# Binder Substitutions Against the Septation Protein SpoVG

The target is the putative septation protein SpoVG, from Bacteria.

Target sequence: MEITEVRIKRFEDPQGKLMGFASVTFDGCFVVHNLRIVSGEKGVFVAMPSRQLPNNKFVDVAHPVTNEMRAKIQQAVLRQFEQTKSDPPKETPPPAEPSH

Starting binder sequence: DDDDDDEAIEFLRIFAAALLDELRYRAREKGKDSKIIEALADKFQNEFNKALDIFKKEGKNSKAFKKQLDKMIKIVDAQ

This is the structural model for those sequences.
Amino acid sequence: MEITEVRIKRFEDPQGKLMGFASVTFDGCFVVHNLRIVSGEKGVFVAMPSRQLPNNKFVDVAHPVTNEMRAKIQQAVLRQFEQTKSDPPKETPPPAEPSH
Amino acid sequence: DDDDDDEAIEFLRIFAAALLDELRYRAREKGKDSKIIEALADKFQNEFNKALDIFKKEGKNSKAFKKQLDKMIKIVDAQ
């Protein structure tokens, strides 16, 4: 399984911890959205998409089942993230709707 | 519209979700039982709720808020 495209959405976070989102296309035929690019104490990492249940728990939407695949995803996303940091940022709307 | 605090809270929720995903991943990699992983997740959730409370009372620039965020990150790093 090969990663054939990575798209990055950068934005500002009030605390500077959430650095952006990614989408990853596999074998030119399957895309996973809303991977998170996060600044941790040991450096930047990539988290799989999840959603919050009404009982206040988070569940995975999609995740790699092998360490090799998780490492491949993280390396591809972070490589693309570094390559796009000179793109003109939009004066950033938040990733969620700002109201209501 | 004065929804900037709501946007900041949404970013904090997304950040917490990402940390929890990493916490669960690291615990699974160590072979921990699902009951132990859920206990870790519940502990993390409690610290996140404290961070939300501090943010709502003191704002994004509070030292206590930043300290609570660092505490959440350290729970993940301990795995």

Every structure and every outcome described here is computed: the verdicts come from predictions about the interface, not from measured affinities.

## Trial 1: A17G

The substitution is A17G, in the first helix of the binder. Binding by the A17G variant is predicted to surpass that of the starting design. In the starting design, binder A17 packs against target F58. Glycine has no side chain to offer, and G17 only grazes target S50 and F58. Elsewhere, binder R13 now packs on target Q52. A likely reason for the gain is that less bulk suits this close spot. A17G is carried into the template.

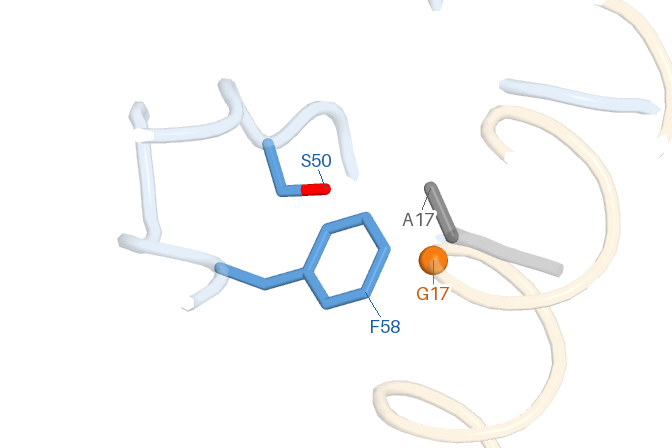
Binder position 17 with the old alanine in gray and the new glycine in orange, beside target residues S50 and F58 in blue. Dashes in these pictures mark polar contacts in a single prediction; the discussion ignores those that don't recur across predictions.

## Trial 2: D1S and L20F

Two substitutions go in together: D1S at the binder's N-terminus and L20F in helix 1. With both applied, contact with the target is predicted to strengthen by a large margin. Position 1 has no steady contact with the target before or after, so the structure offers no role for D1S. Binder L20 already packs on target F58, and F20 packs on the same residue. An aromatic side chain facing another aromatic may well suit this site better than leucine, though the pair is never split. Binder F11 and A18 also pick up packing on target L18 and R36, while E10 lets go of A96. Both substitutions join the template.

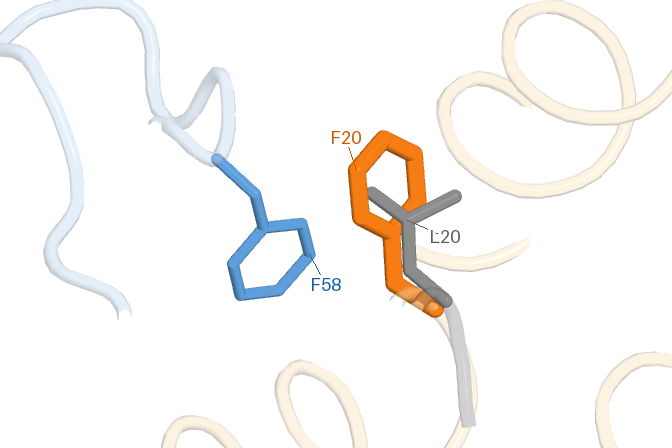
The L20F substitution in the binder, shown against target F58.

## Trial 3: D77E

This trial makes one substitution, D77E, in the binder's third helix. Introduced into the binder, D77E gives a predicted affinity that is severely compromised. In the template, D77 packs on target E41 despite the like charge, and its backbone hydrogen-bonds to target K42. E77 still packs on E41 and its side chain hydrogen-bonds to that residue's backbone, but the backbone link to K42 is gone. Binder R26 also moves out of range of K42. Losing the K42 link may contribute, yet these modest changes hardly account for so large a drop. The template keeps D77.

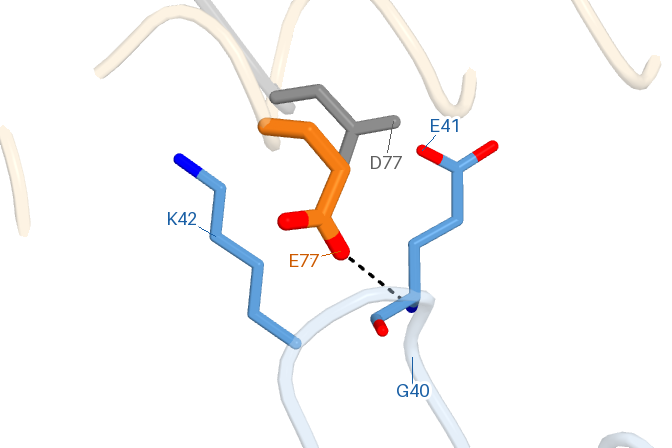
The D77E substitution in the binder, with target residues G40, E41 and K42.

## Trial 4: F20T and D21S

Two neighbors in helix 1 change at once: F20T and D21S. As a result, predicted affinity toward the target is lost, though not drastically. T20 still touches target F58, but with a small side chain in place of a broad aromatic one. In the template, D21 does several jobs: it packs on target A47 and M48, hydrogen-bonds to the backbone of M48 and forms a salt bridge with R70, all while sitting near the like-charged D60. S21 keeps none of these contacts and has only a hydrogen bond to D60. The missing negative charge opposite R70 is a plausible cause, but F20T could share the blame. The template is unchanged.

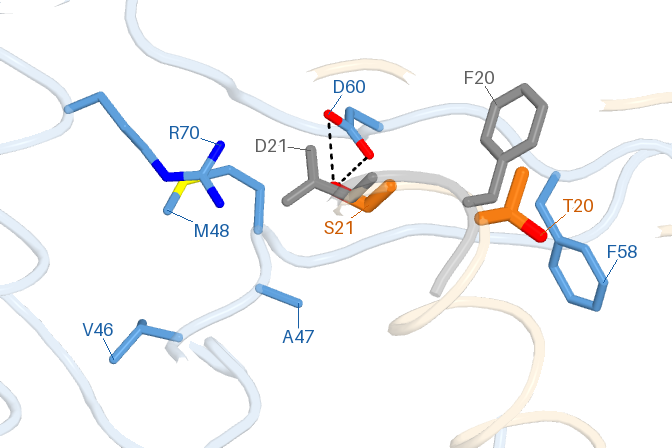
The F20T and D21S substitutions in the binder, among target residues V46, A47, M48, F58, D60 and R70.

## Trial 5: F11M and D21E

F11M and D21E, both in helix 1, are tried together. Binding by this double variant is predicted to trail that of the template by a clear margin. Binder F11 packs on target L18; M11 packs instead on the target's own F11. E21 keeps the salt bridge with target R70 and the hydrogen bond to the backbone of M48, but no longer packs on A47. Charge is therefore preserved at position 21, and the longer acid may simply fit less neatly. Which of the two substitutions costs more is left open. Neither is kept.

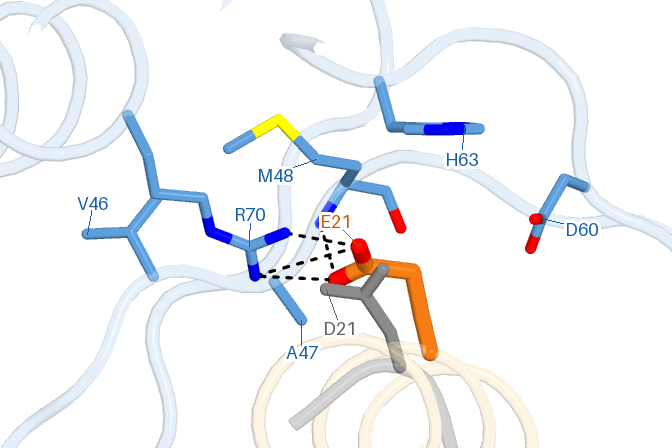
The D21E substitution in the binder, near target residues V46, A47, M48, D60, H63 and R70.

## Trial 6: G17T and D21M

This pair is G17T and D21M. When both are applied, contact with the target is predicted to weaken greatly. The model does not settle on a trustworthy placement for the variant, so its new contacts cannot be read. What is known is the template's arrangement: G17 lies lightly against target S50 and F58, and D21 is paired with R70. Methionine cannot supply the charge for that pairing, and threonine adds bulk where glycine sits. Either could matter. The template retains G17 and D21.

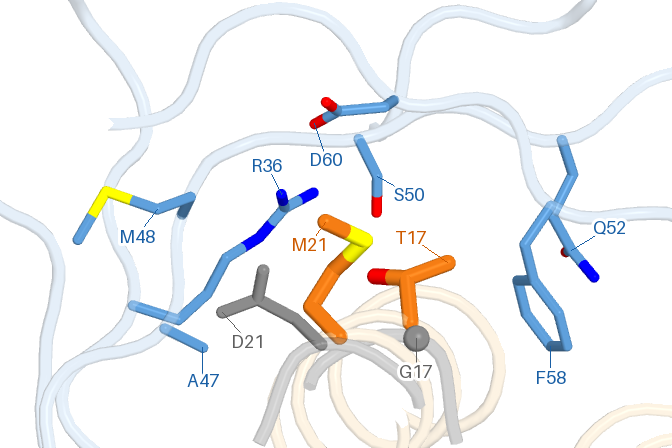
The G17T and D21M substitutions in the binder, with target residues R36, A47, M48, S50, Q52, F58 and D60.

## Trial 7: F15A, D21E and F48Y

Three substitutions are combined: F15A and D21E in helix 1, and F48Y in helix 2. Introduced into the binder, they give a predicted affinity that is badly compromised. Binder F15 packs on target K17 and V38, whereas A15 only brushes L18. E21 again holds the M48 backbone and R70 but drops A47. Y48 keeps its packing on target F58 and exchanges packing on Q52 for a hydrogen bond to it. Binder R13 loses its contacts with target Q52 and N56. The loss of a large aromatic at position 15 is the most visible gap, though the trial cannot isolate it. The template stands.

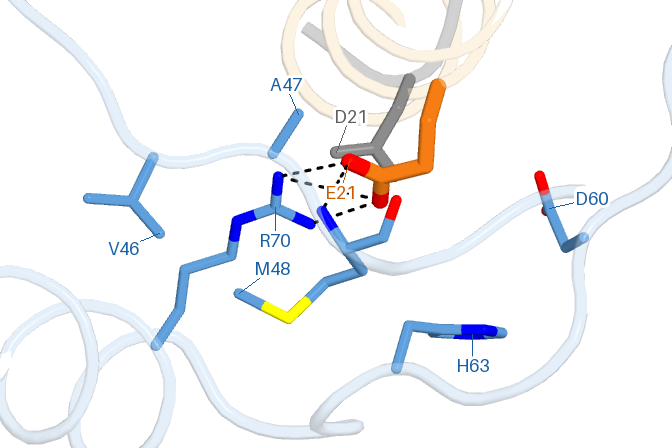
The D21E substitution in the binder, drawn with target residues V46, A47, M48, D60, H63 and R70.

## Trial 8: Q45N

A single substitution, Q45N, is made in helix 2. As a result, predicted affinity toward the target is lost to a large degree. In the template, the side chain of Q45 hydrogen-bonds to the backbone of target N56. N45 has the same amide group on a shorter side chain; it packs on target K57 and no longer makes the N56 bond. The shorter reach is a reasonable explanation. Q45 remains in the template.

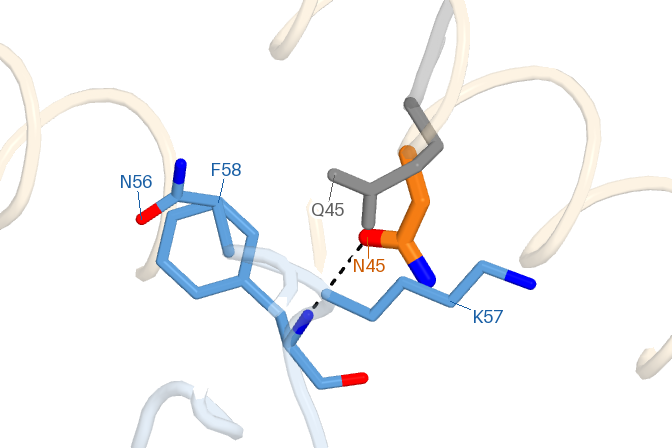
The Q45N substitution in the binder, beside target residues N56, K57 and F58.

## Trial 9: E7K, F15Y and F48Y

Three substitutions arrive together: E7K and F15Y in helix 1, and F48Y in helix 2. Binding by this variant is predicted to surpass that of the template. Position 7 makes no steady contact in either version. Y15 packs on target K17 and V38 just as F15 does. Y48 keeps F48's packing on target Q52 and F58 and adds a hydrogen bond to Q52. Tyrosine's polar hydroxyl on an aromatic ring fits that mixed surface, which may explain the gain, although the three are not separated. Binder R13 gives up a hydrogen bond to target N56. All three substitutions enter the template.

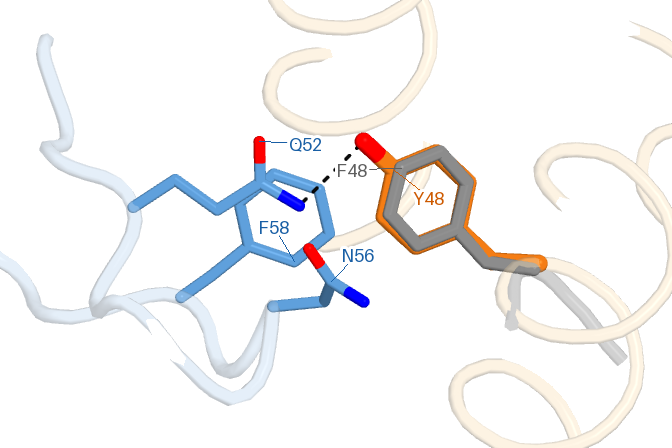
The F48Y substitution in the binder, with target residues Q52, N56 and F58.

## Trial 10: Q45N

Q45N is tested again, now on the updated template. When it is applied, contact with the target is once more predicted to weaken sharply. Here Q45 both hydrogen-bonds to the backbone of target N56 and packs on K57. N45 keeps the K57 packing, but its hydrogen bond goes to the backbone of F58 instead. Some hydrophobic contacts are gained elsewhere, while binder F11 leaves target L18 and both I14 and A18 leave R36. The substitute hydrogen bond evidently does not make up for the changes. Q45 stays.

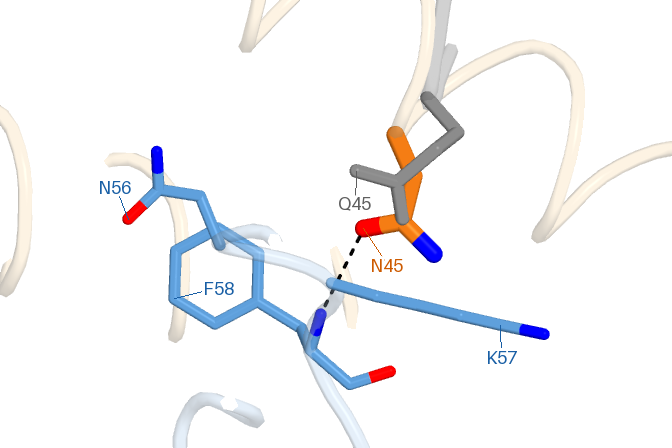
The Q45N substitution in the updated binder, near target residues N56, K57 and F58.

## Trial 11: A18P, R24K and L52M

A18P and R24K in helix 1 are combined with L52M in helix 2. Introduced together, they give a predicted affinity that is heavily compromised. No dependable pose emerges, so only the old contacts can be discussed: binder A18 packs on target R36, R24 forms a salt bridge with D60, and L52 packs on N56. Lysine preserves the positive charge and methionine remains hydrophobic, which makes A18P the chief suspect, since proline tends to disrupt a helix. That remains an inference from a triple change. None of the three is adopted.

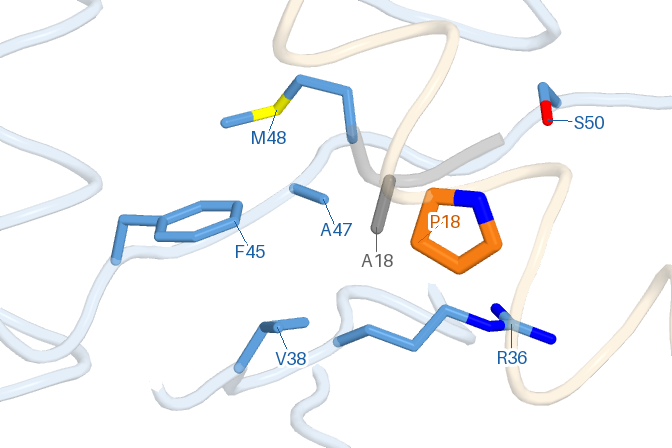
The A18P substitution in the binder, among target residues R36, V38, F45, A47, M48 and S50.

## Trial 12: Y15F, G17R and E22Q

The next set is Y15F, G17R and E22Q, all in helix 1. As a result, a large share of the predicted affinity toward the target is lost. The variant's position on the target is too uncertain to interpret. In the template, Y15 packs on target K17 and V38, G17 sits lightly by S50 and F58, and E22 packs on F45 while pairing with R70. Arginine brings much more bulk to position 17, and glutamine removes the negative charge facing R70; either may hurt. The template does not change.

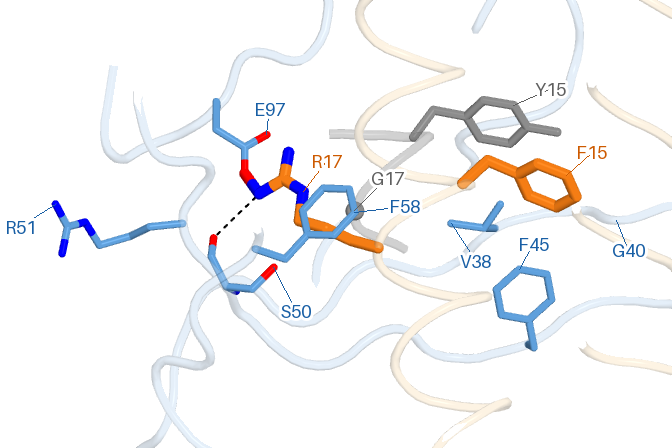
The Y15F and G17R substitutions in the binder, with target residues V38, G40, F45, S50, R51, F58 and E97.

## Trial 13: F11Y, I14R and R26Y

F11Y, I14R and R26Y are made together in helix 1. Binding by this variant is predicted to trail far behind that of the template. The whole pose shifts. Y11 loses binder F11's packing on target D13 and L18, and R14 abandons L18, F21 and R36 for the target's F11. Y26 does gain hydrogen bonds to the backbone of target E41 and K42, but D21 loses its bond to the M48 backbone. Placing arginine where isoleucine lies beside target R36 invites repulsion, a probable contributor. All three are dropped.

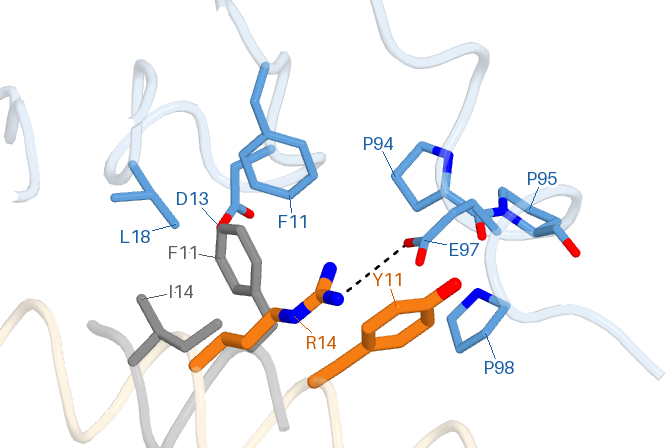
The F11Y and I14R substitutions in the binder, drawn with target residues F11, D13, L18, P94, P95, E97 and P98.

## Trial 14: Y15Q, E22L and Q79D

This trial joins Y15Q and E22L in helix 1 with Q79D at the C-terminal end. When they are applied, contact with the target is predicted to weaken substantially. The variant's own contacts are not resolved with any confidence. The template's Y15 lies on target K17 and V38, E22 pairs with R70 and packs on F45, and Q79 makes only passing contact with K42. Glutamine removes an aromatic ring and leucine removes a charge, so both are credible causes. The template is retained.

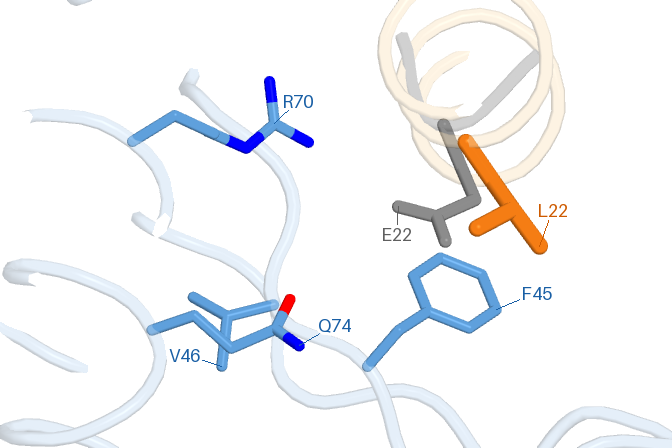
The E22L substitution in the binder, with the variant laid onto the earlier design's pose, near target residues F45, V46, R70 and Q74.

## Trial 15: I14N and D77E

I14N in helix 1 is paired with D77E in helix 3. Introduced into the binder, the pair gives a predicted affinity that is roughly conserved. N14 keeps packing on target F21, loses L18, and exchanges packing on R36 for a hydrogen bond to it. E77 hydrogen-bonds to the backbone of target E41 and retains the backbone bond to K42. Binder L69 and D70 also gain contacts with target K17, the latter a salt bridge. These gains may offset what is lost. With no clear advantage, the pair is not carried forward.

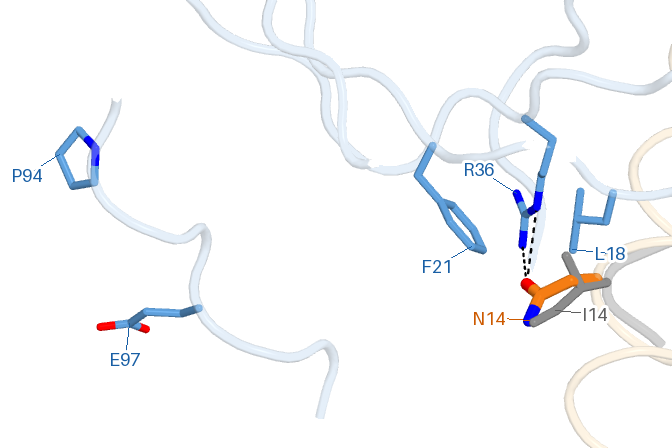
The I14N substitution in the binder, with target residues L18, F21, R36, P94 and E97.

## Trial 16: Q45V

The substitution is Q45V, in helix 2. As a result, predicted affinity toward the target is lost, by a plain rather than a large margin. V45 still packs on target K57 but cannot hydrogen-bond through its side chain, so the link to the N56 backbone disappears. Binder Y48 and N49 make new contacts with N56, while L52 loses its own. The missing polar link is the likeliest reason. The template keeps Q45.

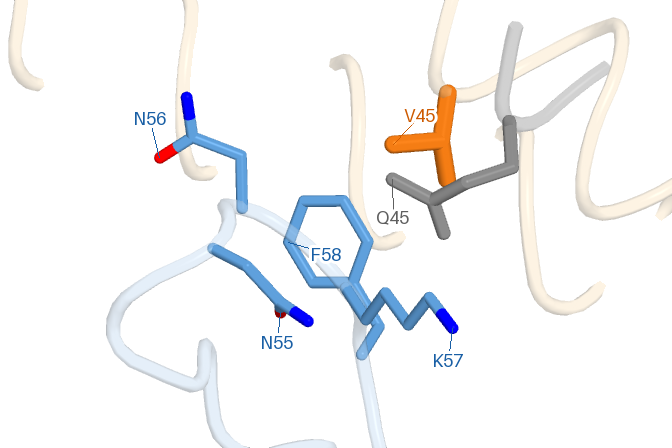
The Q45V substitution in the binder, beside target residues N55, N56, K57 and F58.

## The Best Design

The best design is the template from trial 9, which carries D1S, E7K, F15Y, A17G, L20F and F48Y. It is predicted to bind far better than the starting design.

Final binder sequence: SDDDDDKAIEFLRIYAGALFDELRYRAREKGKDSKIIEALADKFQNEYNKALDIFKKEGKNSKAFKKQLDKMIKIVDAQ

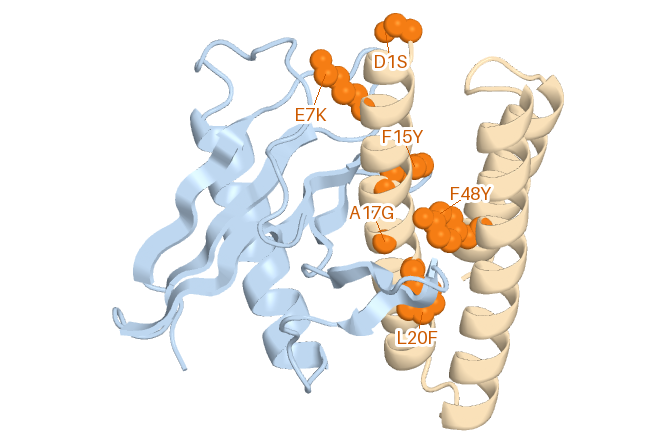
The whole final complex, with the target in pale blue, the binder in pale orange, and the side chains that differ from the start as orange spheres.

## What This Target Wants From a Binder

The predictions favor a first helix that combines aromatic, acidic and very small residues. Aromatics suit positions 15 and 20, facing target K17 and V38 and target F58 respectively. At position 15, phenylalanine and tyrosine make the same contacts, while alanine and glutamine appear only in weaker combinations. Position 11 also seems to favor phenylalanine, though its replacements are never tested alone.

Acids at positions 21 and 22 answer the positive charge of target R70. Aspartate looks best at 21: glutamate keeps the main polar contacts but appears only in weaker variants, always with other changes. At 22, losing the charge coincides with large predicted losses, again in mixed company.

Glycine is favored at 17, where larger residues accompany poor results. Position 14 seems more forgiving: asparagine is tolerated alongside D77E, but arginine beside target R36 looks risky.

In helix 2, glutamine at 45 has the clearest support. Asparagine twice and valine once, each tested alone, lose the bond to the N56 backbone and are predicted to bind less well. An aromatic at 48 suits target Q52 and F58, and tyrosine can add a hydrogen bond.

In helix 3, aspartate at 77 is the safer choice, since glutamate fares much worse alone yet about evenly beside I14N. Above all, the predictions advise against removing the acids that face R70, adding bulk at 17, or putting proline within the first helix, although the evidence for each comes from combined changes.